User: The target is an ankyrin repeat domain-containing protein from Mytilus galloprovincialis.

Target sequence: MSFITELKLKMISSRKKLVLRKYQAQDEKTFNRNSIDYDIFLQLMKAINVCNFELAKLLLTSDIVNAQDASGATPIIAACRNCPRDKENEGIVFVDFLINKGAFLDLYDNNKKTAYDFAENNGLHNIKTHIALASNYQAVQQCF

Starting antibody Fv, numbered sequentially along each chain: VH: QVQLQESGPGLVAPSQSLSITCTVSGFTRTLYFDNWVRQPPGKGLEWLGMIWQDGSTNYNSALKSRLSISKDNSKSQVFLKMNSLHTDDTARYYCARFGRVSGSYWGQGTTVTVSS VL: DIVLTQSPASLSASVGETVTITCRASGNVNNYLAWYQQKQGKSPQLLVYYASYLEDGVPSRFSGSGSGTQYSLKINSLQPDDFGSYYCQHRGELSTTFGGGTKLEIK

Structure prediction before any mutation:
Amino acid sequence: MSFITELKLKMISSRKKLVLRKYQAQDEKTFNRNSIDYDIFLQLMKAINVCNFELAKLLLTSDIVNAQDASGATPIIAACRNCPRDKENEGIVFVDFLINKGAFLDLYDNNKKTAYDFAENNGLHNIKTHIALASNYQAVQQCF
Amino acid sequence: QVQLQESGPGLVAPSQSLSITCTVSGFTRTLYFDNWVRQPPGKGLEWLGMIWQDGSTNYNSALKSRLSISKDNSKSQVFLKMNSLHTDDTARYYCARFGRVSGSYWGQGTTVTVSS
Amino acid sequence: DIVLTQSPASLSASVGETVTITCRASGNVNNYLAWYQQKQGKSPQLLVYYASYLEDGVPSRFSGSGSGTQYSLKINSLQPDDFGSYYCQHRGELSTTFGGGTKLEIK
Repeated sequence: MSFITELKLKMISSRKKLVLRKYQAQDEKTFNRNSIDYDIFLQLMKAINVCNFELAKLLLTSDIVNAQDASGATPIIAACRNCPRDKENEGIVFVDFLINKGAFLDLYDNNKKTAYDFAENNGLHNIKTHIALASNYQAVQQCF
Repeated sequence: QVQLQESGPGLVAPSQSLSITCTVSGFTRTLYFDNWVRQPPGKGLEWLGMIWQDGSTNYNSALKSRLSISKDNSKSQVFLKMNSLHTDDTARYYCARFGRVSGSYWGQGTTVTVSS
Repeated sequence: DIVLTQSPASLSASVGETVTITCRASGNVNNYLAWYQQKQGKSPQLLVYYASYLEDGVPSRFSGSGSGTQYSLKINSLQPDDFGSYYCQHRGELSTTFGGGTKLEIK
């Protein structure tokens, strides 16, 4: 096993622990006492759910990029879940934007589905490939 | 706000090897690949090769036998080596960081002249 | 290897005109196509990514279009600052290739 491969495995494990901590911190306390952030997150998720990605870009902040709604969906999960194949070109640009804003790629919704799983199930092949590449290389960066 | 800076030898004799260092500062969370691109005087851009974040490389097939790209993550440096130089390898050599979808960051380039 | 053929190789146009530069790929590039402007003595600067999306700060008179193997960069209402060279670029998984370039001269 190469040194690079060992580092990648070690980084994936550390990344999973960080993701679990972030997921557990998503409870009501994250948003209940800042009504503007909660309102912005609800508007963001609504925009994503109807594929208004231009509005979604304007609403996104670093504080909400990994927030989860009642179904456990993050913005990137919602993007992959709701993007139809005929909007994949718009979808991949928005997914790339989310990744650049620090979206975690291995968070699960309440049915244990990731953004990758939704992209695969919905036939979003370019988005799926982009997420896979980003997951691999972000895991390497996160450990250093 | 990624910044890239190339450092190279300036003048090199034919048949010798070229070594250029790219020093990268600033860090983004964008998925990216580091690339070498050259431009002969008065001519267009020619991609030479790239190195992925995991160290794997791909090269321009026409030049592959003469090229080697490597990196040192601890120093934030990317290296180009080109063997068996010809006078038509005279060019401005750029390092550049590209994303697959978005993102483009270029150094200022360094001129390499291959001459006796 | 994907080969990108730009046309025209050079172009002269007046301020206020609209010009179109084309890029033809030897195979389907699936919108992984970018456009660059390069002014003399400077590094290339990204104008358009993923076929049709403008980079932040690029004037809206620039637009990219196309799909598959045929792509275009359109510049409406040319300004003196638009003088320079233009390149298309394919961002493939295993390689990154450039078109031959288009030199735009303003008259």

Structures and binding changes alike are computed, not measured, and reflect a model's assessment of each variant's interface.

With H: and L: marking the antibody's heavy and light chains, and target residues unprefixed, is H:R29G+H:V101P+L:Y53A predicted to be the better binder?

Reply: No, it is predicted far worse, with no reliable pose. In the starting design, our reference, H:R29 in CDR-H1 meets G102, H:V101 in CDR-H3 rests against I92, D96 and H130, and L:Y53 in CDR-L2 covers V93. Shortening two side chains and constraining CDR-H3 could each contribute.

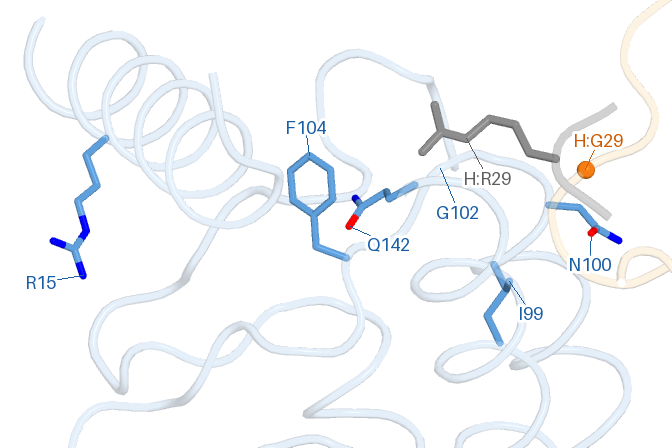
H:R29G near I99, N100 and G102, with the old side chain gray, the new one orange and target residues blue. Dashes in these pictures mark polar contacts in a single prediction; a bond that most other predictions lack is treated as absent in the text.

User: How would you characterise the impact of L:Y53G on the bound state?

Reply: It is predicted to be destabilised. Glycine loses the ring's contact with V93, although framework residue L:Y49 now meets it, and L:Y50 switches its hydrogen bond from N89 to N126. The neighbours apparently cannot make up for the missing ring.

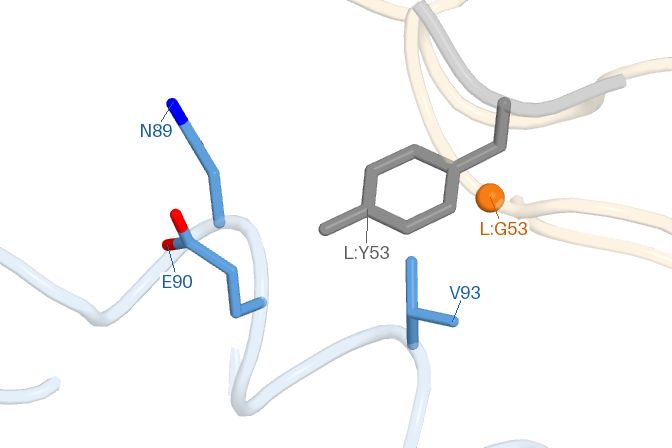
L:Y53G beside N89, E90 and V93.

User: Does H:F27S+H:D54F+L:Y53W improve recognition of the target?

Reply: No, predicted recognition worsens greatly. Serine in CDR-H1 only grazes Q141, where H:F27 rested. H:F54 in CDR-H2 trades a faint touch on N136 for contact with V140, while L:W53 keeps V93 and reaches E54 and K57. These added contacts leave the size of the drop unexplained.

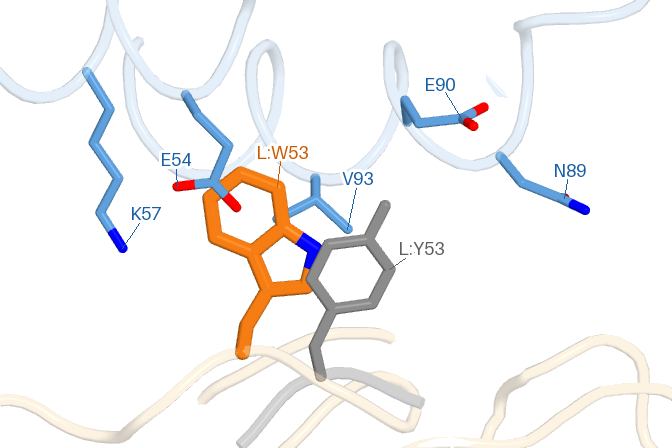
L:Y53W with E54, K57 and V93.

User: State how H:R100A+L:Y50N+L:Y53W alters the interaction.

Reply: The predicted interaction is greatly diminished, and no dependable pose emerges. H:R100 in CDR-H3 only brushes H130 and L133 in the reference, but L:Y50 hydrogen-bonds to N89 and lies against I92 and V93, beside L:Y53. Losing that ring may matter, though its effect is not isolated.

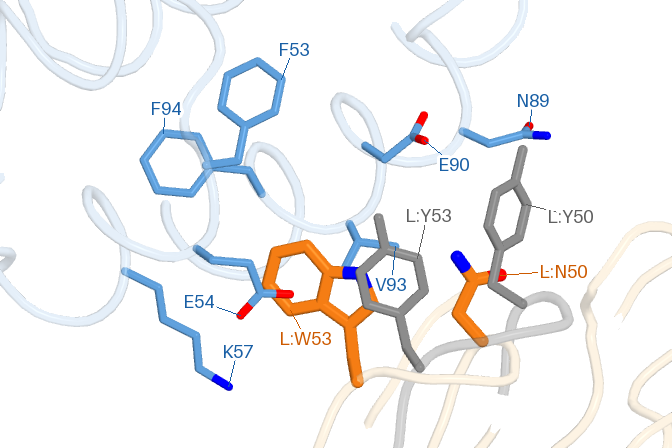
L:Y53W and L:Y50N near N89, E90 and V93.

User: Does H:L31G+L:Y32F+L:Y50L help or hurt?

Reply: It hurts badly in the prediction, leaving the pose uncertain. Glycine removes the CDR-H1 leucine lying on L133, A134 and Y137, and L:L50 cannot hydrogen-bond to N89 as tyrosine does. L:Y32 in CDR-L1, only skimming I92 and N126, loses its hydroxyl. Weakening both chains' footholds is a plausible cause.

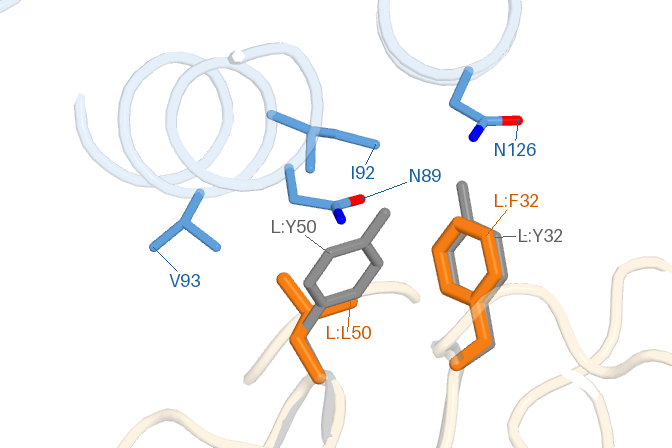
L:Y50L and L:Y32F laid onto the earlier pose, near N89, I92, V93 and N126.

User: Is H:L31F+L:Y50R+L:E93K predicted to bind better?

Reply: No, far worse, again without a trustworthy pose. H:L31 becomes bulkier beside L133 and A134, a flexible cation replaces the L:Y50 ring over I92 and V93, and L:E93 in CDR-L3, marginally touching T129, reverses charge. No single change can be blamed.

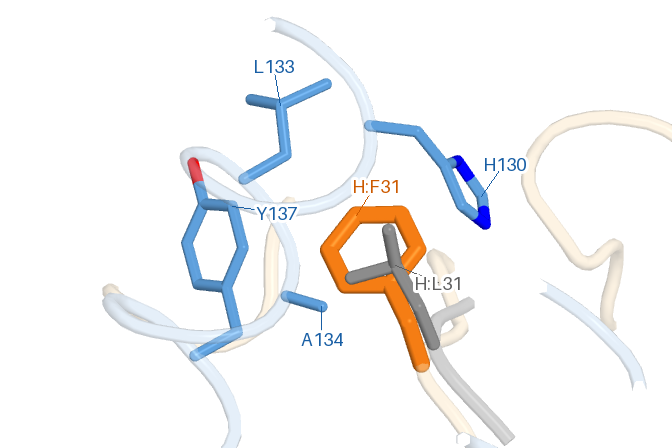
H:L31F laid onto the earlier pose, near H130, L133, A134 and Y137.

User: What does H:R29P+H:L31Y+H:R100L do to the bound state?

Reply: It is predicted to be destabilised. Proline gives up G102 and only brushes I99 and N100. H:Y31 keeps A134 and Y137 but loses L133, which H:L100 now contacts, and H:F27 leaves Q141. A looser CDR-H1 may outweigh the gain in CDR-H3.

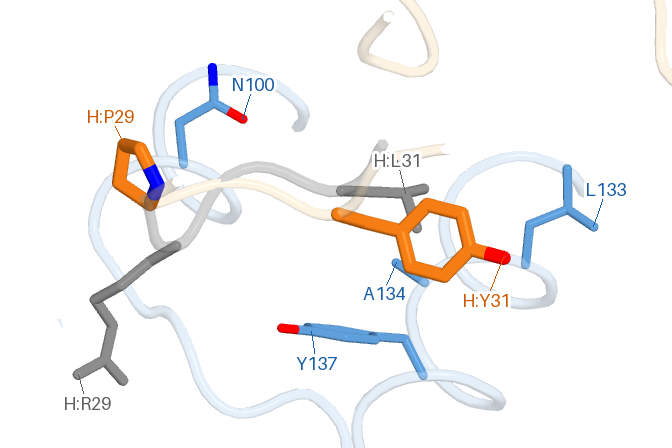
H:L31Y and H:R29P near N100, L133, A134 and Y137, with the old binder laid onto the new pose.

User: Does L:Y53E confer improved recognition?

Reply: No, predicted recognition worsens. Glutamate still touches V93, so contact alone seems insufficient. A carboxylate probably suits this nonpolar spot less than a ring does, especially with acidic E90 nearby.

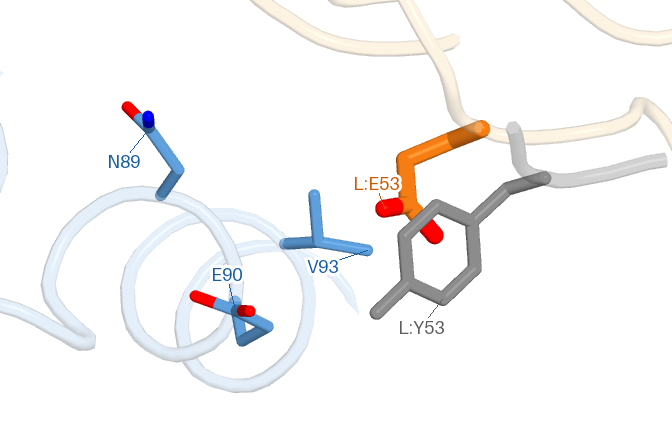
L:Y53E beside N89, E90 and V93.

User: How does L:Y32F alter the interaction?

Reply: The predicted interaction is enhanced. Where tyrosine only skimmed I92 and N126, phenylalanine settles against I92, and H:V101 gains contact with V93. Dropping the hydroxyl probably lets the ring sit closer to this hydrophobic helix face. This variant becomes the reference.

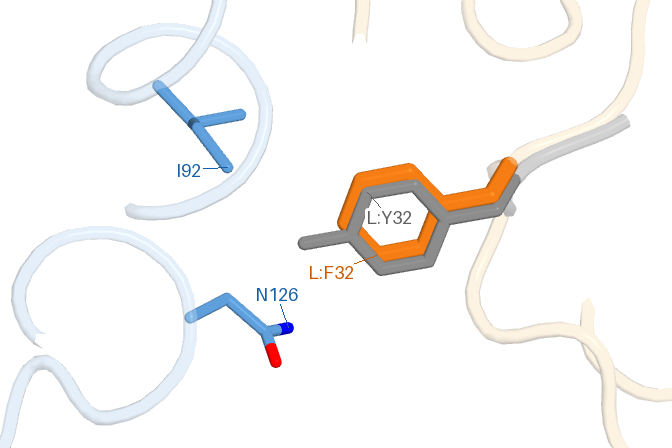
L:Y32F next to I92 and N126.

User: Does H:R100S+L:Y50W+L:Y53R help or hurt?

Reply: It is predicted to hurt severely, with no convincing pose. Serine shortens H:R100, which now rests on L133, and both CDR-L2 tyrosines over V93 are replaced. Tryptophan keeps position 50 aromatic but alters its shape and hydrogen-bonding geometry near N89. Any of the three could be responsible.

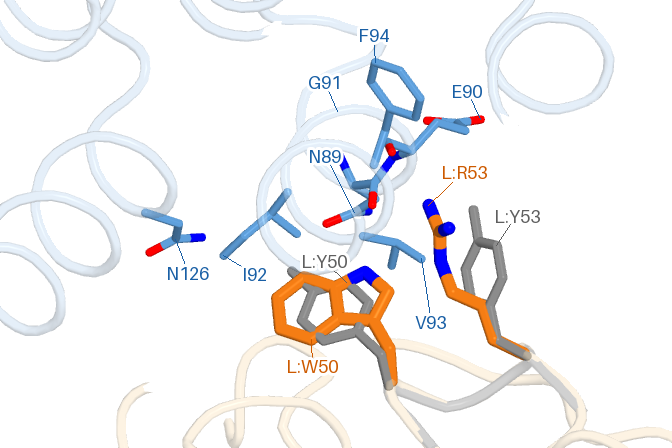
L:Y50W and L:Y53R laid onto the earlier pose, near N89, I92 and V93.

User: Is H:D54N predicted to be the better binder?

Reply: No, it is predicted comparable. Aspartate has no lasting target contact, whereas neutral asparagine meets Y137 and V140. H:W52 also gains Y137, and L:E93 gains L133. These contacts bring no clear benefit, so the reference keeps H:D54.

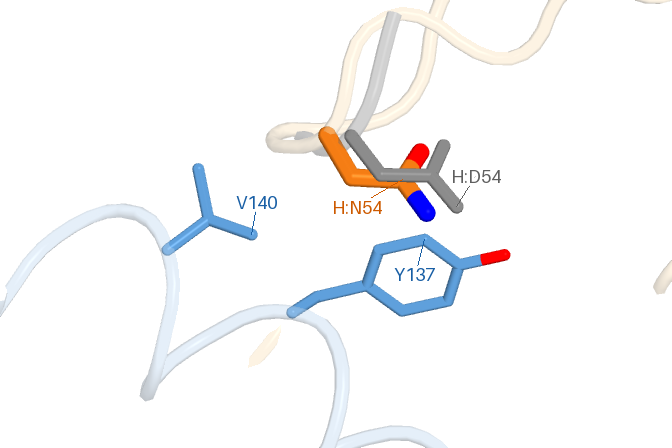
H:D54N near Y137 and V140, with the old binder laid onto the new pose.

User: How would you characterise the impact of H:F27M on the bound state?

Reply: It is essentially unaltered in the prediction. Methionine lets go of Q141 while H:Q53 picks up V140. The ring's contact seems dispensable or compensated, and the reference stands.

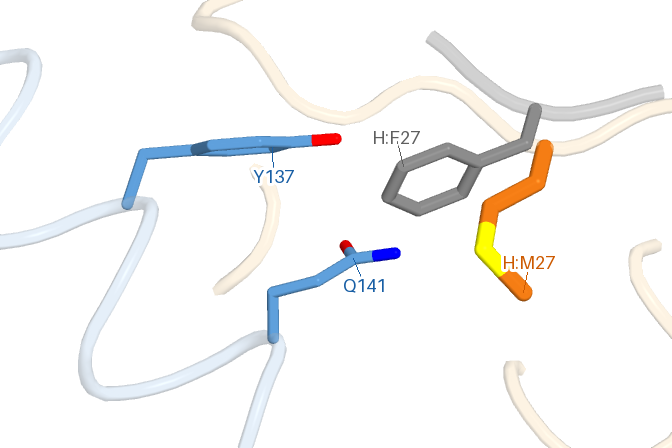
H:F27M near Y137 and Q141.

User: Does H:L31F+H:D54N+L:Y53F improve recognition?

Reply: Yes, predicted recognition improves, and the pose shifts. H:F31 keeps leucine's contacts with L133 and A134, adds I99, H130 and Q138, and hydrogen-bonds to N100 through its backbone. Unlike the unengaged aspartate, H:N54 lies against Y137 and hydrogen-bonds to the backbone of N136 and Y137. L:F53 extends from V93 to N89 and E90.

H:T30 exchanges its earlier N100 bond for backbone-mediated bonds with I99, N100 and Q138, while H:Q53 loses Y137 and L:Y50 loses its N89 bond. Fuller hydrophobic packing may explain the gain, but the credit belongs to the combination, which becomes the reference.

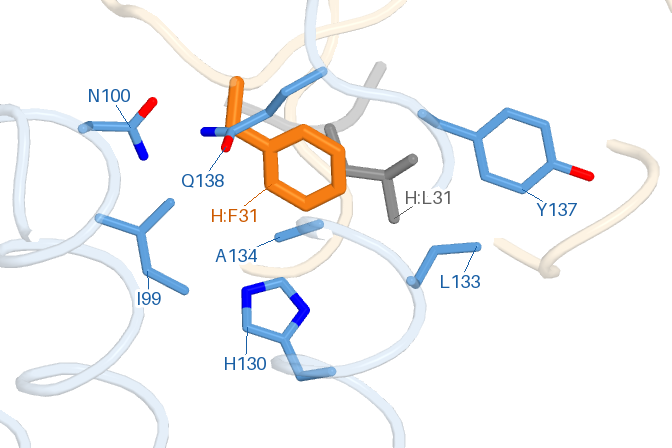
H:L31F among I99, N100, H130, L133, A134 and Q138.

User: State how H:R29S+H:N54I+H:R100S alters the interaction.

Reply: The predicted interaction is sharply diminished. H:S29 hydrogen-bonds to N100, which arginine rested against, but H:S100 only grazes H130 and L133. H:I54 trades the bonds with N136 and Y137 for contact with V140 and F144. H:T30 loses its backbone bonds to N100 and Q138, and new CDR-H1 contacts with Y137 apparently fail to compensate.

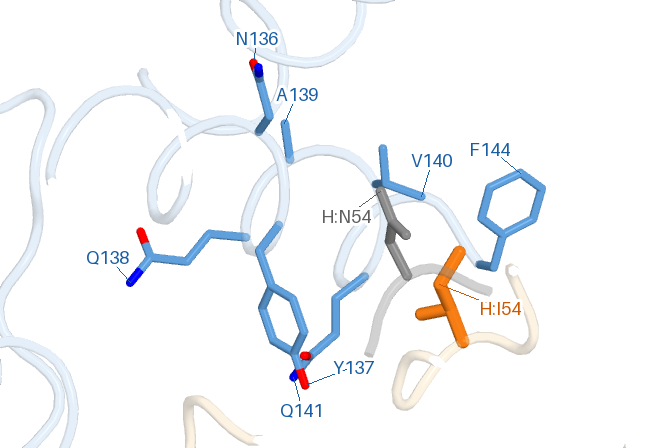
H:N54I near N136, Y137, V140 and F144.

User: Does H:R100Y+L:Y50G+L:E93M help or hurt?

Reply: It hurts greatly in the prediction, and the pose moves. H:Y100 retains H130 and L133, but L:M93 keeps only a faint hold on L133. L:G50 loses tyrosine's contacts with N89 and I92 and its hydrogen bond to N126, and L:N30 also releases N126. The weakened light-chain grip is a likely cause.

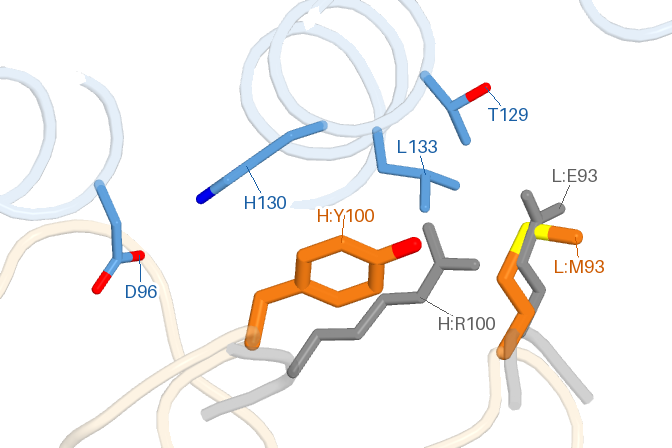
H:R100Y and L:E93M near T129, H130 and L133.

User: Which design is best overall, and what does this target want?

Reply: The best carries H:L31F+H:D54N+L:Y32F+L:Y53F. It is predicted to bind far better than the start, with a confidently modelled interface.

Final sequence: VH: QVQLQESGPGLVAPSQSLSITCTVSGFTRTFYFDNWVRQPPGKGLEWLGMIWQNGSTNYNSALKSRLSISKDNSKSQVFLKMNSLHTDDTARYYCARFGRVSGSYWGQGTTVTVSS VL: DIVLTQSPASLSASVGETVTITCRASGNVNNFLAWYQQKQGKSPQLLVYYASFLEDGVPSRFSGSGSGTQYSLKINSLQPDDFGSYYCQHRGELSTTFGGGTKLEIK

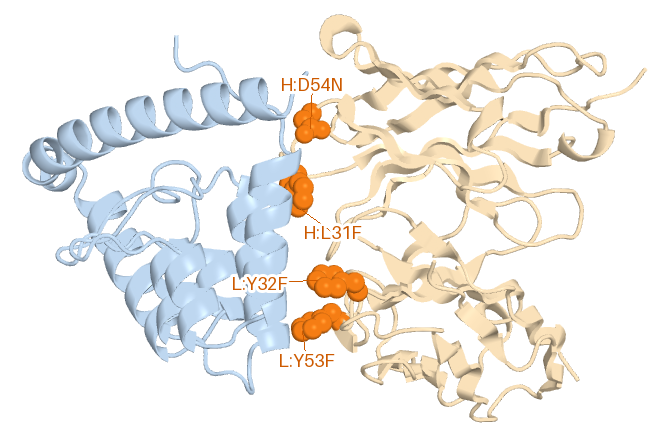
The final complex, with the target pale blue, the binder pale orange and the changed side chains as orange spheres.

The predictions favor hydrophobic cover for the helix face at I92 and V93, supplied by L:F32, L:Y50, L:F53 and H:V101. Only L:Y32F shows a benefit on its own. The patch around I99, H130, L133 and A134 takes H:F31, with the long H:R100 side chain alongside. Polar partners complete the interface: H:S102 for D96, L:N31 for N89, L:N30 and L:Y50 for N126, H:T30 for I99, N100 and Q138, and H:N54 for the backbone of N136 and Y137.

The predictions disfavor glycine or glutamate in place of the ring at light-chain position 53. Every variant replacing L:Y50 or H:R100, or placing a bulky hydrophobe at heavy-chain position 54, also fares worse, though always alongside other changes, so those cautions are less certain.